# Fitting a helical minibinder to a thiamine-binding domain

A surface that mixes charged and nonpolar groups poses a problem for any binder. Covering its hydrocarbon is favorable, but stripping water from the neighboring charges is costly unless they find partners. This site, on a thiamine-binding protein domain-containing protein from Fusobacteriaceae, is such a surface: its helices and loops set glutamates and lysines among tyrosines and aliphatic side chains.

Target sequence: MALANLDIQILPSLEGGTEKDKYRVIDAVIEYIQGTGLKYEVGALGTAVEGEFEELLEVLKKSQEICFTYGADRVCTVAKFDHKKEGITIDEKVAKFRK

Starting minibinder, 85 residues: GPEEEERRFRRMVRFVWGDAFIYAKAEAIENEGNPEVNMTFEDFFEEQARKALERRVRKGKITEEQAARALPLAMARMREVLASQ

Co-folded model of the target and the binder:
């Protein structure tokens, strides 16, 4: 099955919540991603995830459920997909820039 | 074929893990420090994983045999995640 990439940024809003509460929600999304076993890289503005396209759609869906379950009343989400018919990996694009 | 079926099964297990993780953590946080609740995170996780699998059996998406096979795999993944933190 062909691999694709997702870069996801979650911008939750919590009515009456603090900045700490907001980051707790964001951290929960990242923690979920870590637990999936999919290859991932946490960045300052989003988290990159690699997997089959349906798995990436599930990550996107679960990120919304996490936000609302953990107290957000609104979530702005920025998602970028790189989807190539033959497949594409994070490493083949960025490994040359790592030390 | 059998390889594709196994791949779909493993993907389903991952989805069940995700459901269980989300709701078990929410329950654990909600009940933190409550002396009337005598459950560990693993207890919450197992409860949620069973519910997620039962829903899939009820909807005809998997068999009871597949659900029975999936549960220990989801539990094992949960333990791996906890140990890595």
């Amino acid at each position: 099955m062909a691999l694709a990439n997702l870069d996801i940024q979650i911008l939750p809003s919590l009515e009456g919540g603090t900045e700490k509460d907001k980051y707790r929600v964001i951290d929960a999304v990242i923690e979920y991603i870590q637990g999936t076993g999919l290859k991932y890289e946490v960045g300052a503005l989003g988290t990159a995830v690699e997997g089959e396209f349906e798995e990436l759609l599930e990550v996107l869906k679960k990120s919304q459920e996490i936000c609302f379950t953990y107290g957000a009343d609104r979530v702005c989400t920025v998602a970028k997909f790189d989807h190539k018919k033959e497949g594409i990996t994070i490493d083949e694009k960025v490994a040359k820039f790592r030390k | 074929g059998p390889e594709e079926e196994e791949r779909r099964f493993r993907r389903m297990v991952r989805f069940v893990w995700g459901d269980a993780f989300i709701y078990a953590k929410a329950e654990a946080i909600e009940n933190e420090g409550n002396p009337e609740v005598n459950m560990t995170f693993e207890d919450f996780f197992e409860e949620q994983a069973r519910k997620a699998l039962e829903r899939r059996v009820r909807k005809g998406k998997i068999t009871e045999e597949q659900a029975a096979r999936a549960l220990p795999l989801a539990m094992a993944r949960m333990r791996e995640v906890l140990a890595s933190q």

All structures and outcomes here are computed, and none has been checked by experiment. Each mutant is made from the incumbent, the best design so far, and compared with it. Target residues are labelled as such, and all others belong to the binder.

## The two ends of the helix 1 contact face

The first mutant carries K25H. In the starting design, K25 on helix 1 forms a salt bridge with target E31 and rests against target Y70. For K25H, the model expects binding to fall, and lysine stays. The mutant has no reliable bound structure, so its contacts are unknown. Histidine is shorter and mostly uncharged, which probably makes it a poor partner for the glutamate.

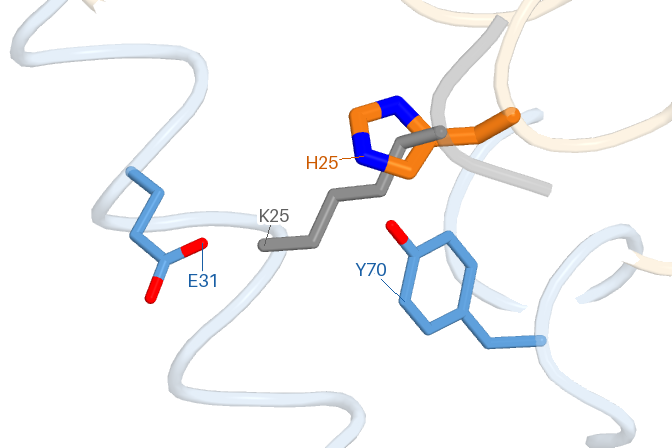
K25H beside target E31 and Y70, with the old side chain in gray, the new one in orange and target residues in blue. These views use one predicted model apiece and draw its polar contacts as dashes; the description keeps to bonds found in a majority of the models.

R7Y alters the early part of helix 1, where the arginine lies against target M1. This variant is annotated as affinity-preserving in the prediction and is not carried forward. Y7 leans on target E52 and hydrogen-bonds to it, apparently trading one peripheral contact for another of similar worth.

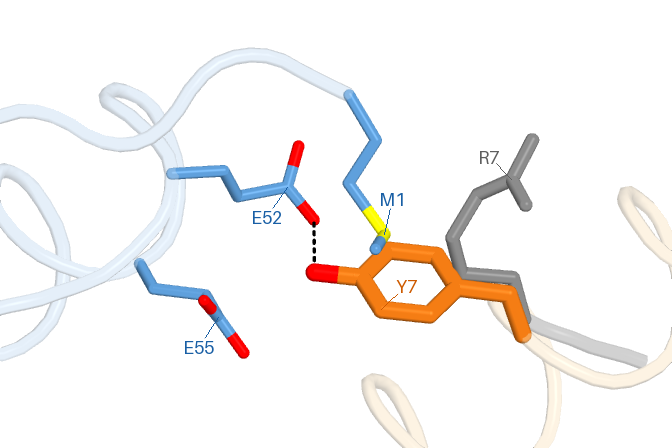
R7Y with target M1, E52 and E55.

A26M lengthens a helix 1 side chain that sits against target Y70. With A26M in place, the binder is predicted to underperform the incumbent, so alanine remains. The model cannot place this mutant with confidence. The space beside the tyrosine ring may suit a methyl group and be too tight for methionine.

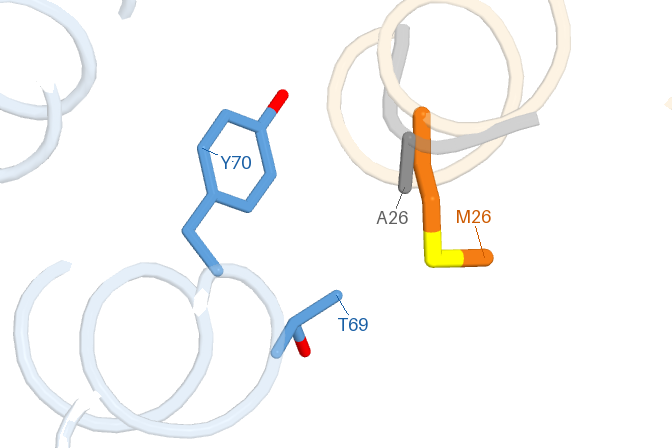
A26M with target T69 and Y70.

## The middle of helix 1 and neighboring helix 3

R14A and F15I come together. R14 hydrogen-bonds to the backbone of target T36, contacts target T36 and L38, and pairs with target E55, while F15 lies against target E58. For this pair, the model expects binding to hold, and neither substitution is kept. A14 only grazes target T36, and I15 still meets target E58. Elsewhere, V81 reaches target Q34, and D19 is no longer near the like charge of target E58. The arginine's contacts may be worth less than they appear, although the other changes could mask a loss.

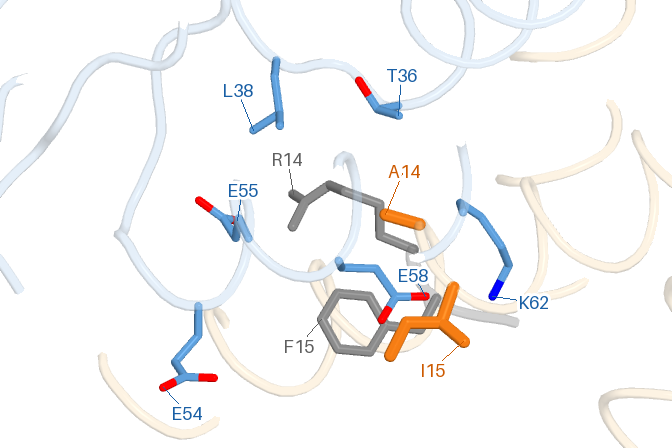
R14A and F15I with target T36, L38, E55 and E58.

The next mutant combines G18I and D19Y. G18 makes only glancing contact with target Y32 and K62. D19 forms a salt bridge with target K62, close to the negative charges of target E58 and E65. The variant is annotated as strongly affinity-lowering in the prediction and is dropped. No dependable pose emerges. Two bulky residues may crowd the interface, and tyrosine cannot keep the salt bridge, but the effects cannot be separated.

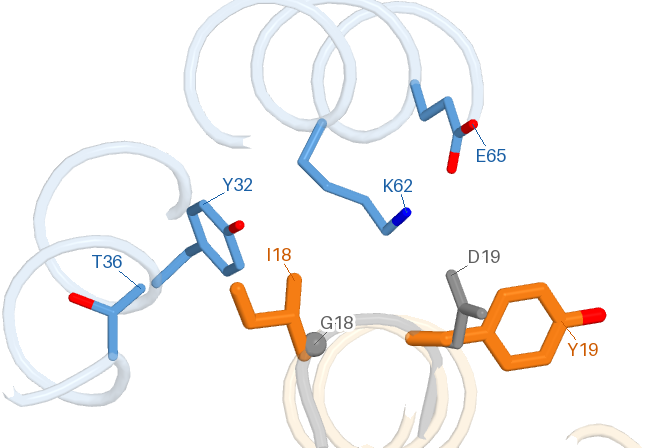
G18I and D19Y, laid onto the incumbent's pose, with target Y32, T36, K62 and E65.

Y23T replaces a ring that rests on target T69. With Y23T in place, the binder is modelled as weaker than the incumbent, and tyrosine is retained. The bound arrangement is uncertain. Threonine is small and branches close to the backbone, so lost bulk and a less stable helix are both plausible causes.

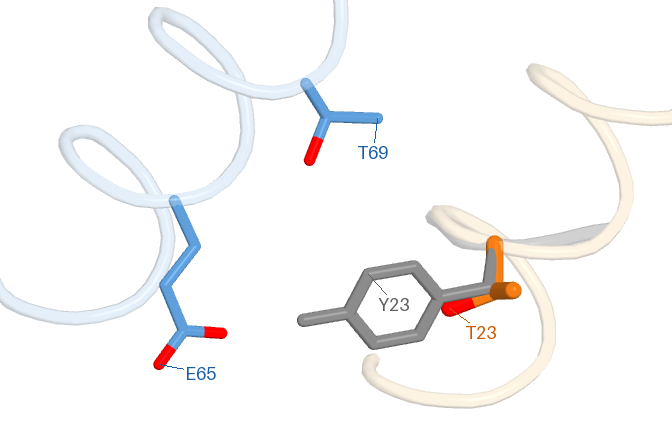
Y23T with target E65 and T69.

R14Q changes only the arginine that engages target T36, L38 and E55. For R14Q, the model expects binding to hold, leaving the incumbent in place. Q14 keeps contact with target T36 but has neither the salt bridge nor the backbone hydrogen bond. These polar interactions may do little more than repay the cost of displacing water.

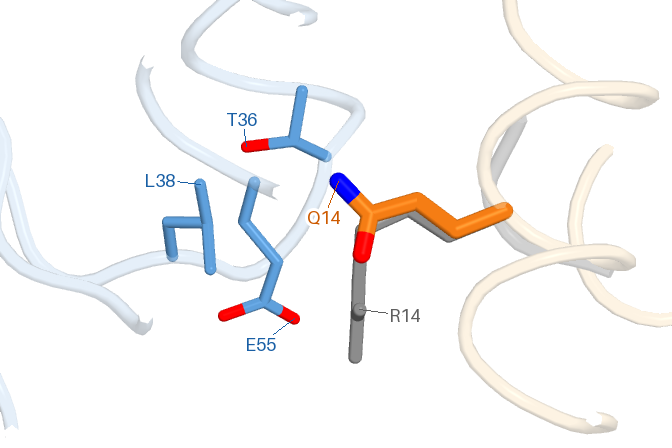
R14Q with target T36, L38 and E55.

Y23F removes the hydroxyl from the ring beside target T69, while V81L enlarges a helix 3 residue touching target G35. The computed annotation for this variant is affinity-preserving, and it is set aside. F23 has no persistent target contact, whereas L81 covers target Q34 and G35. R77 also settles against target G35, and Q85 hydrogen-bonds to target E31. Gains on helix 3 might offset a loss at position 23, or phenylalanine might preserve the local structure better than threonine does.

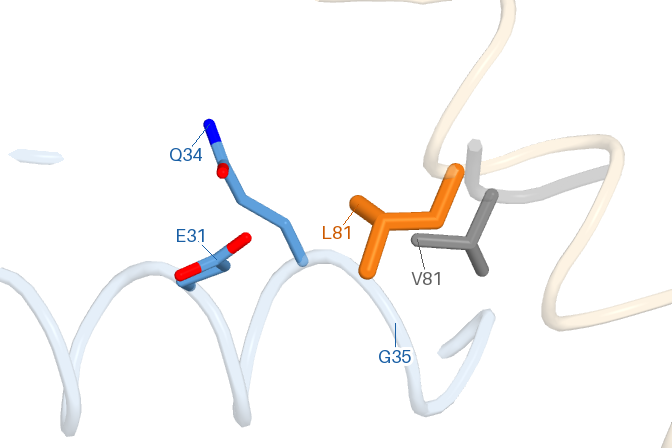
V81L with target E31, Q34 and G35.

G18A adds a methyl group to the helix 1 glycine that brushes target Y32 and K62. With G18A in place, the binder is predicted to outperform the incumbent by a large margin, and this mutant becomes the new incumbent.

A18 nestles against target Y32, G35 and T36, and the pose shifts. F15 now reaches target T36, L38 and V59, and D19 is clear of target E58. In exchange, W17 leaves target Y32 and I22 leaves target K62. The methyl group probably fills a small hollow while steadying the helix, which alanine favors much more than glycine. The earlier isoleucine result fits a size limit here, though D19Y confounds it.

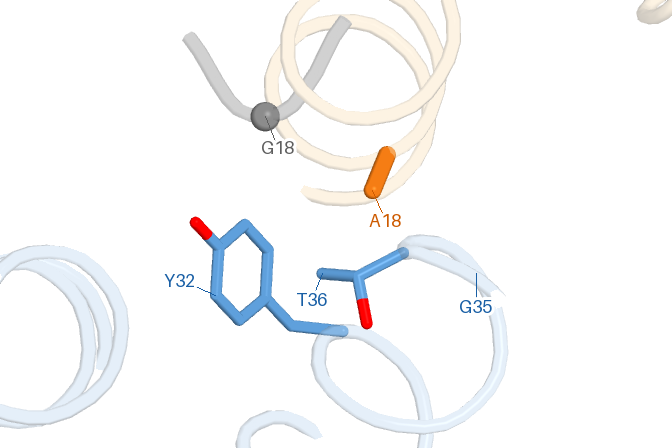
G18A with target Y32, G35 and T36.

F15I now appears alone, on an incumbent whose F15 ring lies among target T36, L38, E55, E58 and V59. For F15I, the model expects binding to fall sharply, and phenylalanine stays. I15 retains only target T36, while R14 gains contact with target G35 and D19 presses against target K62. The shorter, branched side chain seems unable to span this patch. Its earlier tolerance, alongside R14A, may reflect a starting pose in which the ring had less to lose.

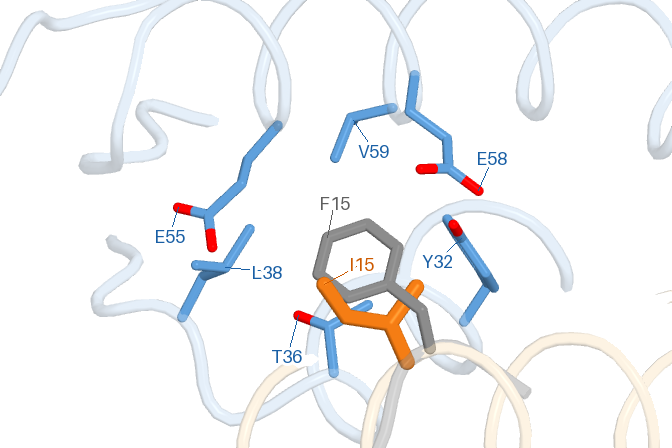
F15I with target Y32, T36, L38, E55, E58 and V59.

D19E adds a methylene to the acid paired with target K62. The variant is annotated as affinity-enhancing in the prediction and takes over as incumbent, carrying both G18A and D19E. E19 keeps the salt bridge and also lies along the target lysine's side chain. That added packing likely outweighs its approach to the like charge of target E58.

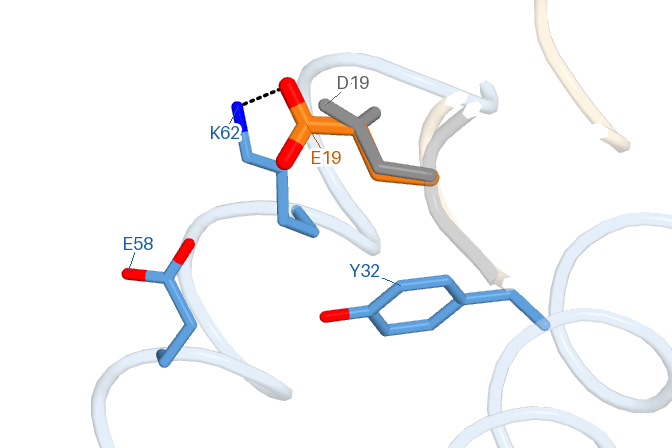
D19E with target Y32, E58 and K62.

L73E puts a charge on helix 3, at a position with no lasting target contact. With L73E in place, the binder is predicted to match the incumbent, so leucine is kept. E73 does not engage the target either. R55 on helix 2 gains a salt bridge with target E58 but also nears target K61, and the attraction and repulsion may roughly cancel.

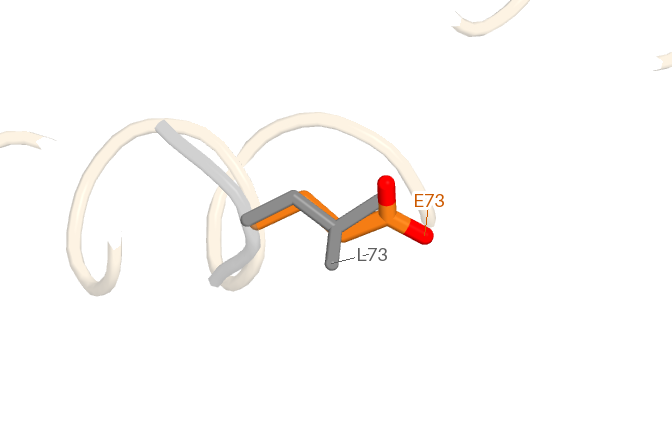
L73E, with no target residue near enough to be drawn.

## The polar borders of the helix 1 interface

R11Y and R14T replace neighboring arginines. R11 lies on target L38 and forms a salt bridge with target E55. In the present pose, R14 touches target T36 and hydrogen-bonds to the backbone of target G35. For this pair, the model expects binding to fall steeply, and both arginines remain. Y11 scarcely reaches target E55, and T14 keeps only target T36. Because position 14 tolerates other residues in the starting pose, the loss of R11 is the likelier cause, but no mutant isolates it.

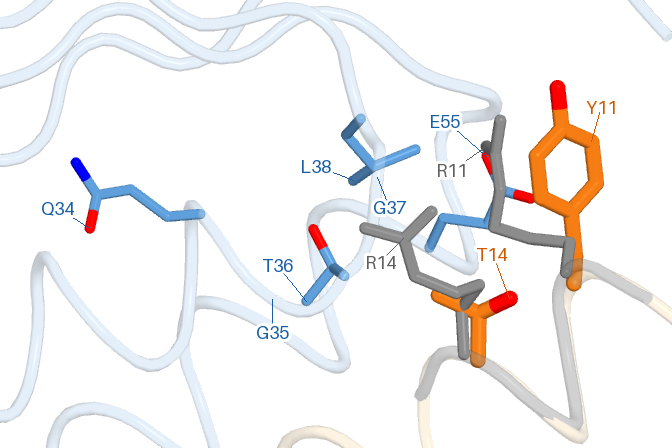
R11Y and R14T with target G35, T36, L38 and E55.

R8Y replaces the salt-bridge partner of target E52, and F21K replaces a ring that just skims target E31. The computed annotation is affinity-preserving, and neither substitution is adopted. Y8 rests on target E52 and hydrogen-bonds to it, while K21 pairs with target E31. A salt bridge is lost in one place and gained in another, which could explain the even result.

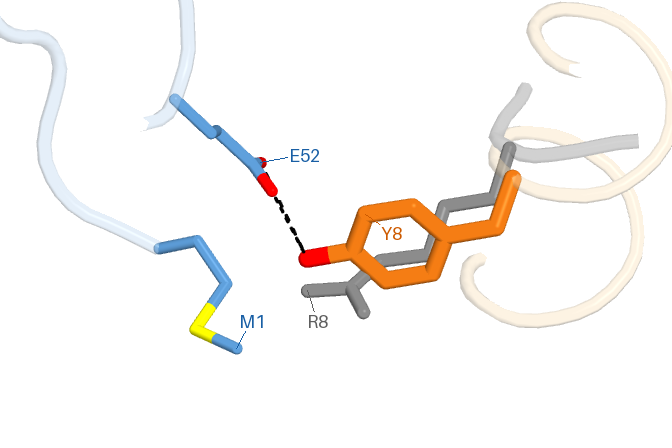
R8Y with target M1 and E52.

R14K keeps the positive charge of the residue that contacts target T36 and the backbone of target G35. With R14K in place, the binder is expected to match the incumbent, which stays unchanged. K14 still touches target T36 but lacks the hydrogen bond, again suggesting that this bond contributes little.

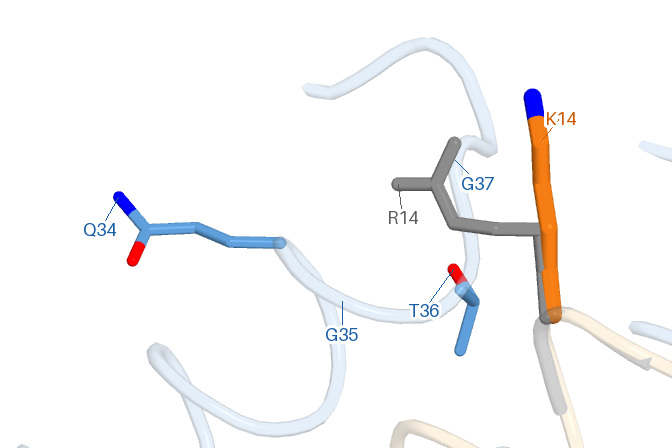
R14K with target Q34, G35, T36 and G37.

Y23F returns, this time with I29R. In the incumbent, Y23 hydrogen-bonds to target E65 and lies against target I66 and T69, while I29 has no stable target contact. For this pair, the model expects binding to rise, and both substitutions are carried forward. F23 gives up the hydrogen bond but rests on target E65, I66 and T69. R29 lies against target R24 despite their like charges, and A26 loses a backbone hydrogen bond to target Y70. The contacts do not clearly explain the gain. Avoiding a partly buried hydroxyl or adding surface at position 29 could help, but neither substitution can be credited alone.

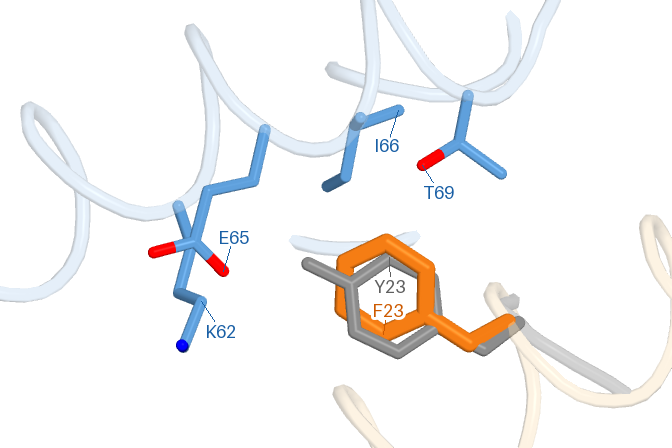
Y23F with target K62, E65, I66 and T69.

## The interface as a whole

The best design overall carries G18A, D19E, Y23F and I29R. Its interface is modelled with confidence, and it is predicted to bind far better than the start.

Final sequence: GPEEEERRFRRMVRFVWAEAFIFAKAEARENEGNPEVNMTFEDFFEEQARKALERRVRKGKITEEQAARALPLAMARMREVLASQ

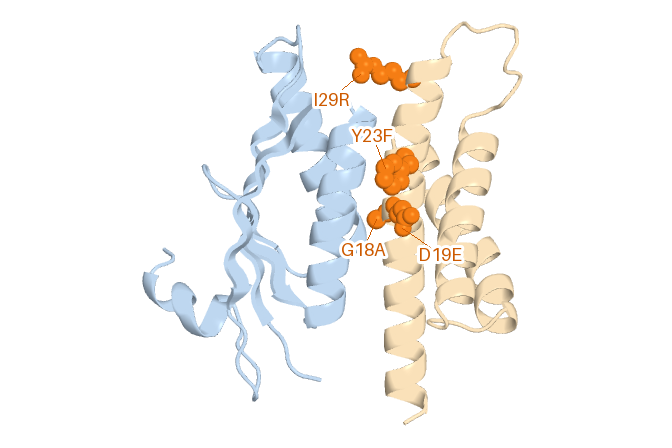
The final complex, with the target in pale blue, the binder in pale orange and the side chains that differ from the start as orange spheres.

The predictions favor a binder whose helix 1 presents a closely fitted nonpolar center. Alanine at position 18 sits against target Y32, G35 and T36, and in that pose position 15 does best with phenylalanine, which reaches target L38 and V59. Further along, they favor an aromatic ring at 23 beside target I66 and T69, and a small residue at 26 against target Y70. I22 lies among target A28, E31, I66 and Y70, although no mutant tests it.

Around that center, the predictions favor complementary charges with enough reach: glutamate at 19 for target K62, lysine at 25 for target E31 and probably arginine at 11 for target E55. Arginine at 29 is supported only together with F23. Positions 7, 14 and 73 tolerate some variation, as do 8 and 21 when changed together. The substitutions to avoid are isoleucine at 15 once A18 is present, threonine at 23, histidine at 25, methionine at 26, the bulky pair G18I and D19Y, and the pair R11Y and R14T.